# A nanobody against a DhaL domain-containing protein

The target is a DhaL domain-containing protein: MNLNLENLKKMFSAATAEISARENELSALDAVCGDGDHGSAVKGAMRAANDAVSKASNLKDAFFDAGFAAMSHSNGSTSTLFGSFFMGISDGIKAGAQELGGEELETAFESGLSSLRSNTKADVGDKTLMDALVPAVAAMRGSKSVESAFSAAAEAAEKGAKSTECLAAKFGRAKNLGEKSVGSLDAGAVSISIIFREFEKALKE

The starting nanobody, numbered sequentially like the target: QLQLVESGGGLVQAGGSMRLSCAASRNFPPYQSGWHRQAPGKQRELVAKILGKYILYADSVKGRFTISRDNTKNTVYLQMNSLKVEDTAVYYCAAFDLEDDDEYWGQGTQVTVSS

Co-folded model of the target and the binder:
Amino acid sequence: MNLNLENLKKMFSAATAEISARENELSALDAVCGDGDHGSAVKGAMRAANDAVSKASNLKDAFFDAGFAAMSHSNGSTSTLFGSFFMGISDGIKAGAQELGGEELETAFESGLSSLRSNTKADVGDKTLMDALVPAVAAMRGSKSVESAFSAAAEAAEKGAKSTECLAAKFGRAKNLGEKSVGSLDAGAVSISIIFREFEKALKE
Amino acid sequence: QLQLVESGGGLVQAGGSMRLSCAASRNFPPYQSGWHRQAPGKQRELVAKILGKYILYADSVKGRFTISRDNTKNTVYLQMNSLKVEDTAVYYCAAFDLEDDDEYWGQGTQVTVSS
Repeated sequence: MNLNLENLKKMFSAATAEISARENELSALDAVCGDGDHGSAVKGAMRAANDAVSKASNLKDAFFDAGFAAMSHSNGSTSTLFGSFFMGISDGIKAGAQELGGEELETAFESGLSSLRSNTKADVGDKTLMDALVPAVAAMRGSKSVESAFSAAAEAAEKGAKSTECLAAKFGRAKNLGEKSVGSLDAGAVSISIIFREFEKALKE
Repeated sequence: QLQLVESGGGLVQAGGSMRLSCAASRNFPPYQSGWHRQAPGKQRELVAKILGKYILYADSVKGRFTISRDNTKNTVYLQMNSLKVEDTAVYYCAAFDLEDDDEYWGQGTQVTVSS
């Protein structure tokens, strides 16, 4: 199947519901080295994005409006980086496209990652959401179908999130802990892994 | 600490124009800069925001307001055209450091639109 507006709405609804259900878990992960507010921040950003997607008339506008809504929700890094990612996906979609196949999906998500990279210096190894997002987007390359792309992305995101347990934080408030930040999962990376898994699950109906 | 100072507010007639300026006290490479406003009895709301190449406007001001930034002067501007009484508010400049999660706000400048 190709990605269309109908299944995109299901994807955002499912991801938002799961992020909301796991709010306390995500904030607890964040509290180890940070402010303990990641769960509420990502829940707010995803709810705003989902509301915008639910009202959208086409794929390109859905992603743009999701990013706009997330950024408008708050000034925090979660809202801003997630919003930049979604708006960047929109930039990679042709105007008027009714659906995306695997190659178009790959192009769109690479455009989203490129946009997010322009707003952060973090890369794989730095104990941030990038540790899940970069491998997830890379895993979409060469996939034969939308379903296989999201399956590969979800698996890579989960592996990337797990890898953060052994990393020292290089960014955010956690960087002040240095080596003391090792031993916990990065909450941002975990939230990315949840979103990609829920996107994949929603495509299975 | 980064300090933000707004200027340019005041009284203006409906249909008029006004430009707000926000000067930063040092070169802070803000990936996110913007304007918010708070009308009497309401919560603070986003007006306009710059994030890299992206510019966002609240629906209520789209087409009437323009945000811009001059990085050589460490200044963010808000050009407000076709002003309405509903635009009356205290306008706040904001900047956000995405790498350190630091948030900076100015003291606000009053904009009053008379009918």

All structures and binding outcomes here are computed predictions, not measurements.

## CDR3 and the target loops

The first mutant changes F to L at binder position 96, where the phenylalanine rests against target N75, G76 and S77. The modeled complex suggests that this tightens binding, and the mutant becomes the current lead. Leucine touches target G76 and T80, while binder L51, L98 and W105 gain contacts and Y54 loses target S115. The smaller side chain may let its neighbors settle closer.

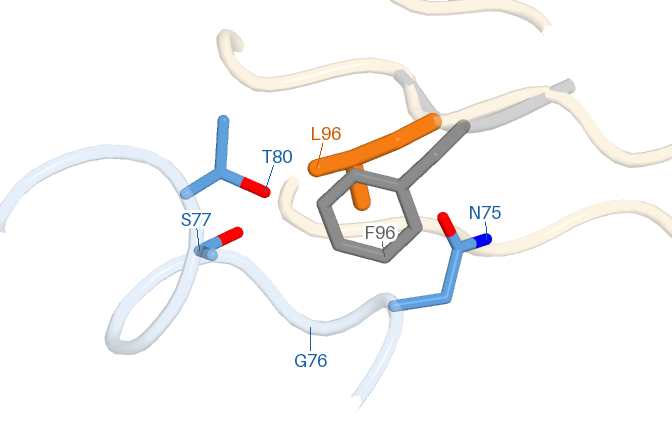
F (gray) to L (orange) at binder position 96, with target N75, G76, S77 and T80 in blue. In every panel, a dashed line is a polar contact in that particular model; only those that persist from model to model count as bonds in the text.

Next come E to D at position 99 and D to E at position 100. Binder E99 touches target F171 and makes a backbone hydrogen bond with G172, while D100 forms a salt bridge with target K175. The mutant is predicted to bind about as well as the current lead, which stays. Those interactions survive, and D99 adds hydrogen bonds to target T120 and the K121 backbone, with no evident benefit.

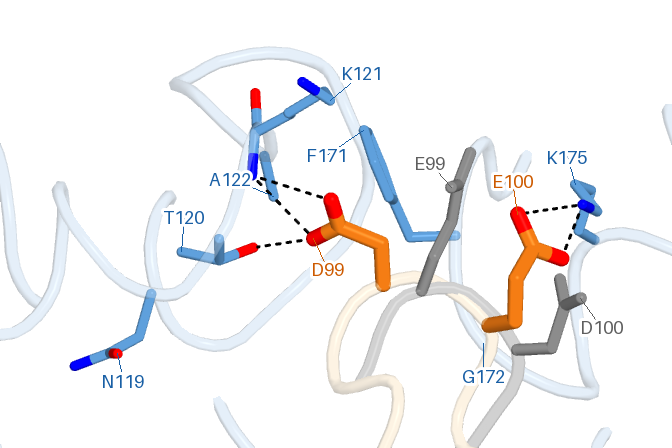
E to D at position 99 and D to E at position 100, with target T120, K121, F171, G172 and K175.

Binder E103 lies against target N75 and G76. Should the binder carry E to H at position 103, its affinity is expected to fall, so glutamate stays. Histidine still touches G76 and hydrogen bonds to the N75 backbone. The contacts do not explain the loss, though removing the negative charge may matter.

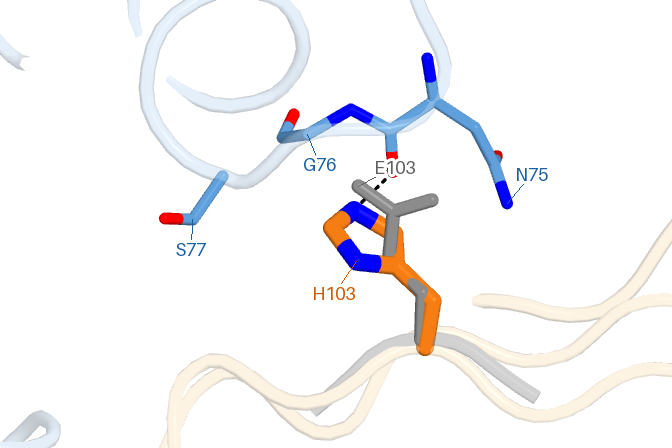
E to H at position 103, with target N75, G76 and S77.

Another mutant combines A to H at position 95 with L to Q at position 96. The alanine only grazes target N75, and the leucine covers G76 and T80. This is a worse predicted binder than the current lead and is dropped. H95 finds no steady partner, Q96 hydrogen bonds to target S77 and the N75 backbone, and binder L98 loses target L81. New polar bonds may not repay lost nonpolar packing, but either substitution could be responsible.

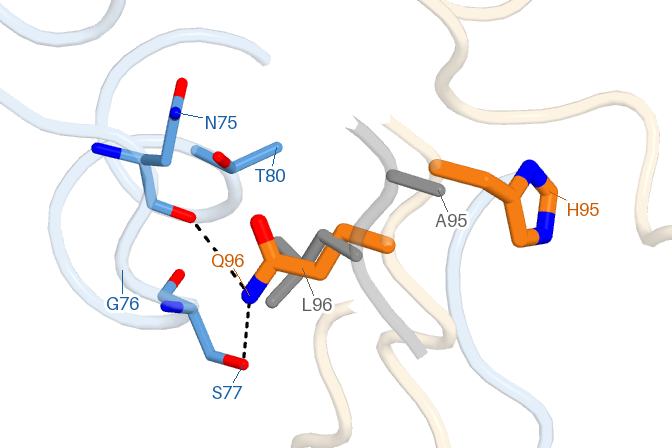
A to H at position 95 and L to Q at position 96, with target N75, G76, S77 and T80.

D to E at position 101 lengthens a side chain that hydrogen bonds to target S77. The mutant is predicted to associate about as readily as the current lead and is not kept. Glutamate gives up that bond but leans on target S77 and G172, apparently an even trade.

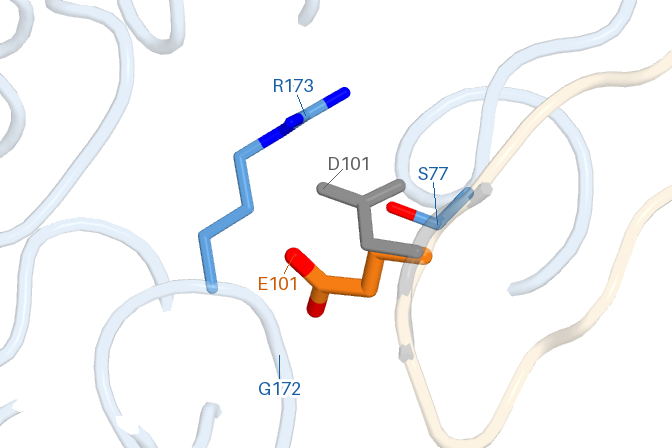
D to E at position 101, with target S77, G172 and R173.

L to I at position 98 comes together with D to E at position 100. The leucine touches target S77, T80, L81 and N119, and the aspartate pairs with K175. The model suggests tighter binding, and both substitutions enter the current lead. I98 retains T80, L81 and N119, and its backbone hydrogen bonds to S77. E100 keeps the salt bridge, and binder E99 gains hydrogen bonds to target T120 and the K121 backbone. Beta-branched isoleucine may steady the loop, although neither substitution is tested alone.

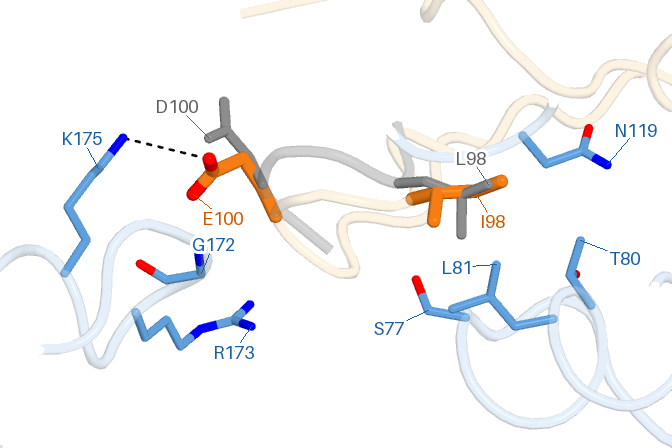
L to I at position 98 and D to E at position 100, with target S77, T80, L81, N119 and K175.

## CDR2 and the target helices

Y to R at position 54 replaces a tyrosine that touches target M87 and hydrogen bonds to D91 and the G88 backbone. Against the current lead, the mutant is predicted to bind tighter, and arginine is carried forward. It keeps M87 and forms a salt bridge with D91, while binder L56 gains target F64. Arginine probably suits this spot because its aliphatic stem can lie along the methionine while its charged tip meets the carboxylate.

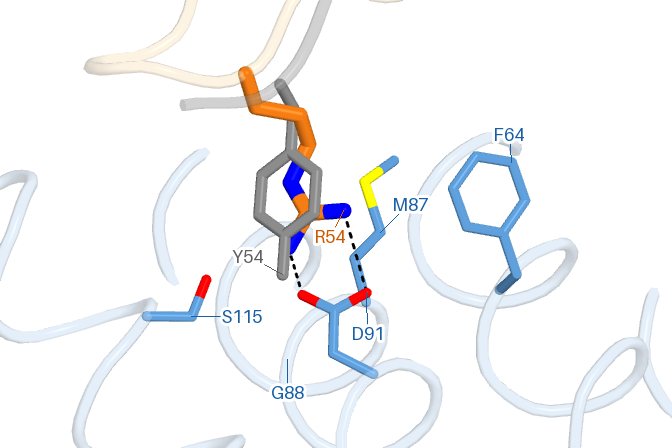
Y to R at position 54, with target F64, M87, G88, D91 and S115.

Binder A58 only brushes target F68. With A to D at position 58, computed affinity holds about steady, and the current lead is unchanged. Aspartate is just as peripheral, which probably explains why the added charge matters little.

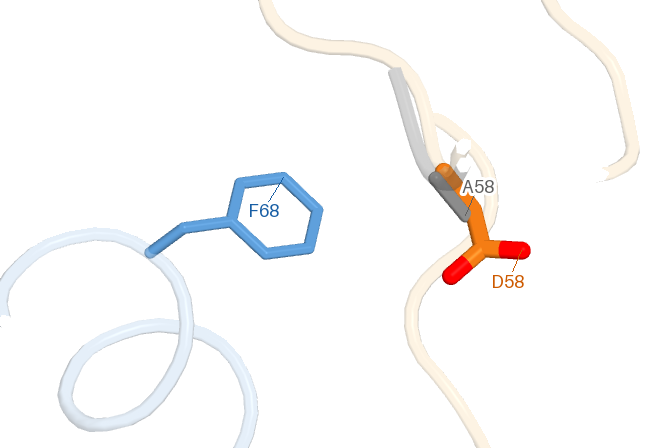
A to D at position 58, with target F68.

## Around target N75 and S77

D to N at position 101 neutralizes a residue that hydrogen bonds to the side chain and backbone of target S77 but sits near the like-charged target D37. The mutant is modeled as about as good a binder as the current lead, so aspartate stays. Asparagine keeps the S77 bonds without the repulsion, while binder I98 loses target T120. Charge seems to count for little here.

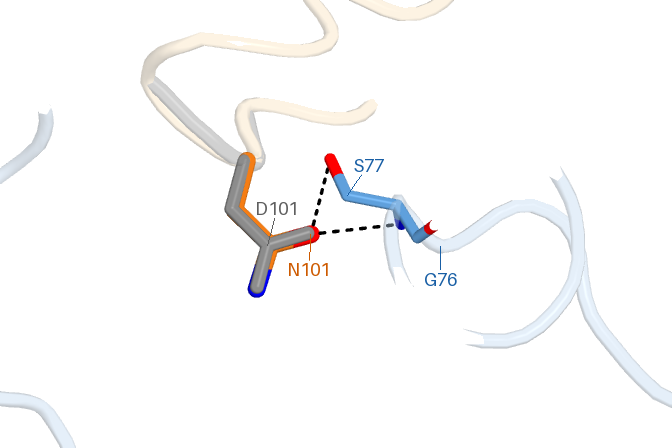
D to N at position 101, with target G76 and S77.

The next mutant has L to Y at position 96 and E to Y at position 103. The leucine touches target N75, G76 and T80; the glutamate touches N75 and hydrogen bonds to the G76 backbone. Predicted association is far poorer than for the current lead, and both are discarded. The binder shifts, with Y96 reaching target S77 and N119, Y103 losing the backbone bond, and binder K49, L51 and L56 each losing contact with a target partner. Crowding at 96 would fit the earlier preference for leucine over phenylalanine, but 103 may contribute too.

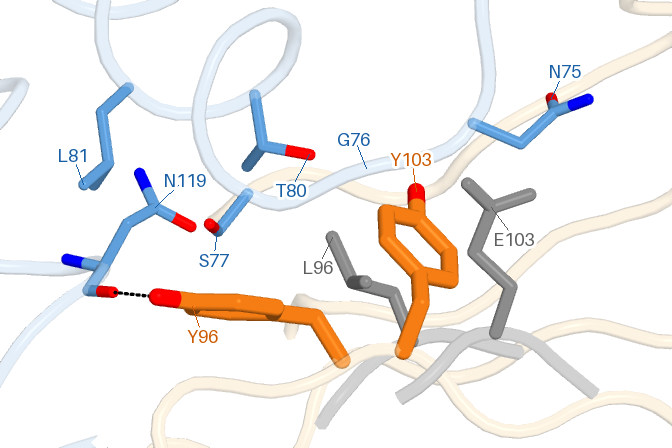
L to Y at position 96 and E to Y at position 103, with target N75, G76, S77, T80 and N119.

D to E at position 102 alters a residue that scarcely reaches target R173. The modeled complex suggests essentially unchanged binding, and the current lead stands. Glutamate has no lasting target contact, consistent with a position at the margin of the interface.

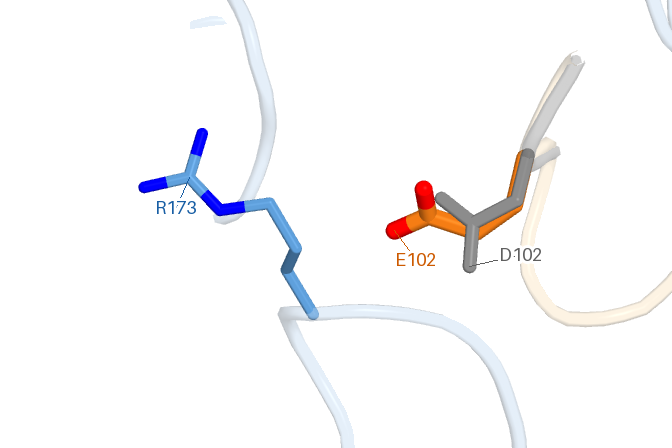
D to E at position 102, with target R173.

K to N at position 49 shortens a CDR2 side chain that hydrogen bonds to target N75. Mutant and current lead are predicted to bind about the same, so lysine remains. Asparagine only grazes target M71, but binder Q32 gains hydrogen bonds to target N75 and T80, which may compensate.

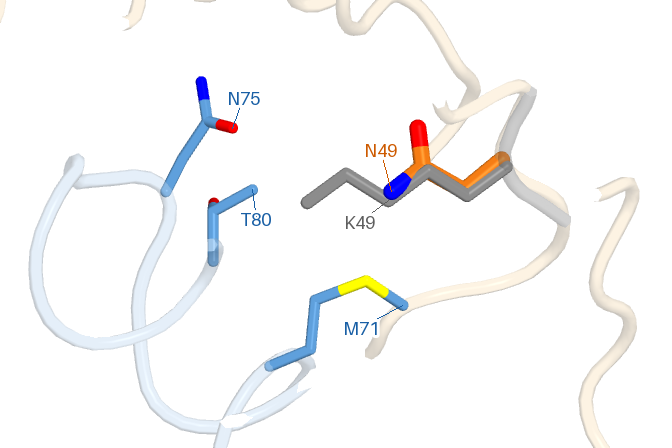
K to N at position 49, with target M71, N75 and T80.

## Across the CDR2 and CDR3 contacts

R to M at position 54 is paired with I to L at position 98. The arginine engages target M87 and D91, and the isoleucine touches S77, T80, L81 and T120. With both substitutions, affinity is expected to fall sharply, and neither is kept. Methionine retains M87 but cannot form the salt bridge. L98 loses T80, T120 and the backbone bond to S77 while gaining N119, and binder E99 loses its hydrogen bond to target T120. Both sites plausibly share the cost.

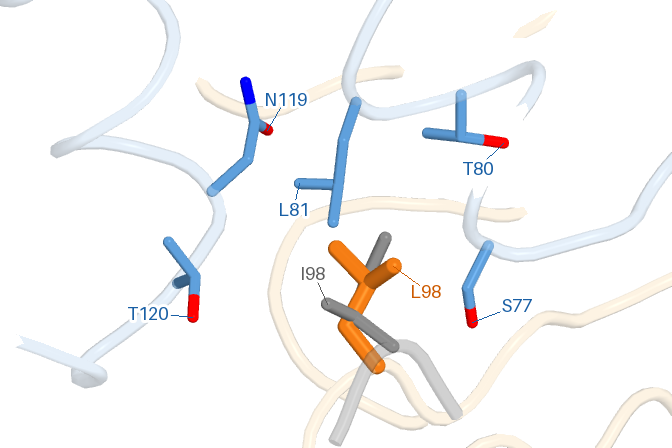
I to L at position 98, with target S77, T80, L81, N119 and T120.

A to D at position 94 comes with E to D at position 99. The alanine hardly reaches target N75, while the glutamate engages T120, K121, F171 and G172. The mutant is a better predicted binder and becomes the current lead. D94 hydrogen bonds to N75, as the backbone of binder A95 stops doing so, and D99 preserves the glutamate's contacts. Binder D101 also no longer sits close to target D37. The new N75 bond is a plausible cause, but the two substitutions are not separated.

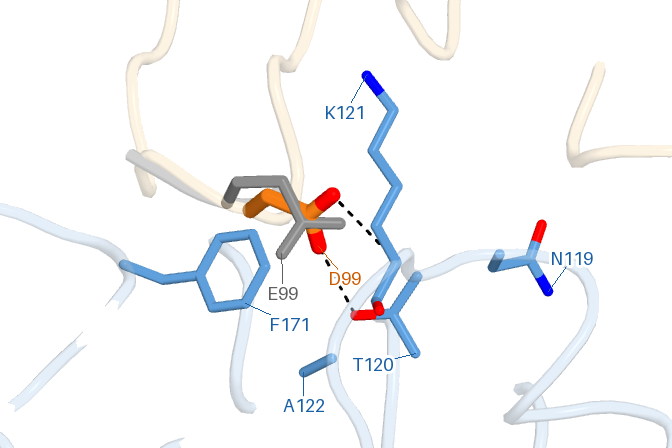
E to D at position 99, with target T120, K121 and F171.

R to T at position 54 is combined with D to E at position 101. The arginine touches target M87, pairs with D91 and now hydrogen bonds to S115; the aspartate bonds to S77. The mutant is predicted to associate far less readily than the current lead and is dropped. Threonine makes no steady target contact, and E101 only skims S77 and R173. Since glutamate at 101 is tolerated alone in an earlier lead, losing arginine is the likelier cause.

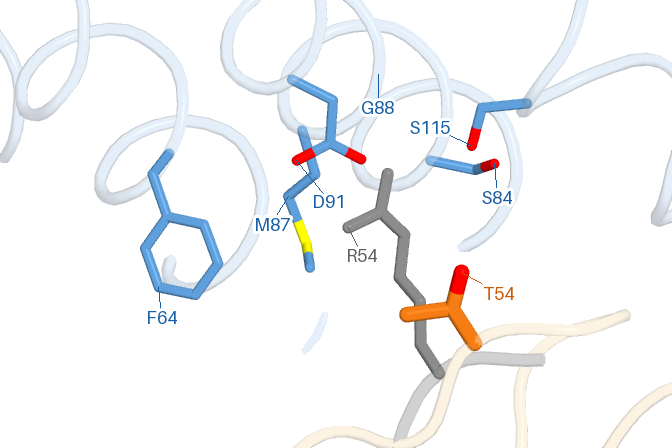
R to T at position 54, with target M87, G88, D91 and S115.

## The whole interface

The best design carries R54, D94, L96, I98, D99 and E100 in place of the starting residues. Its interface is modeled with confidence, and it is predicted to bind far better than the start.

Its sequence is: QLQLVESGGGLVQAGGSMRLSCAASRNFPPYQSGWHRQAPGKQRELVAKILGKRILYADSVKGRFTISRDNTKNTVYLQMNSLKVEDTAVYYCDALDIDEDDEYWGQGTQVTVSS

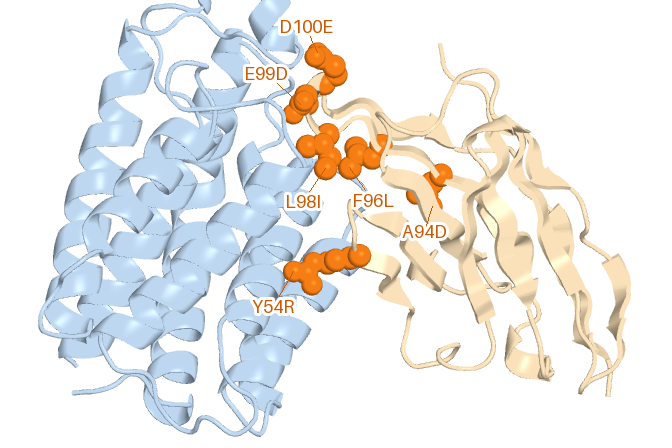
The final complex, with the target pale blue, the binder pale orange and side chains that differ from the start as orange spheres.

The predictions favor a long, positive side chain at binder position 54, spanning target M87 and D91, with binder L46, L51 and L56 covering the helical surface around target F68 and M71. In CDR3 they favor medium-sized aliphatic residues: leucine at 96 against target G76 and T80, and isoleucine at 98 against T80, L81 and N119. Acidic binder residues surround these, with D94 at target N75, D99 at T120 and K121, E100 at K175 and E103 at G76. The preferences at 94, 98, 99 and 100 rest on paired substitutions.

Binder positions 49, 58, 101 and 102 tolerate the single substitutions tried, without predicted gain. The predictions argue against an aromatic ring at 96 and histidine at 103. Less directly, the paired mutants argue against glutamine at 96 alongside histidine at 95, tyrosine at 103, and especially a residue at 54 that gives up target D91.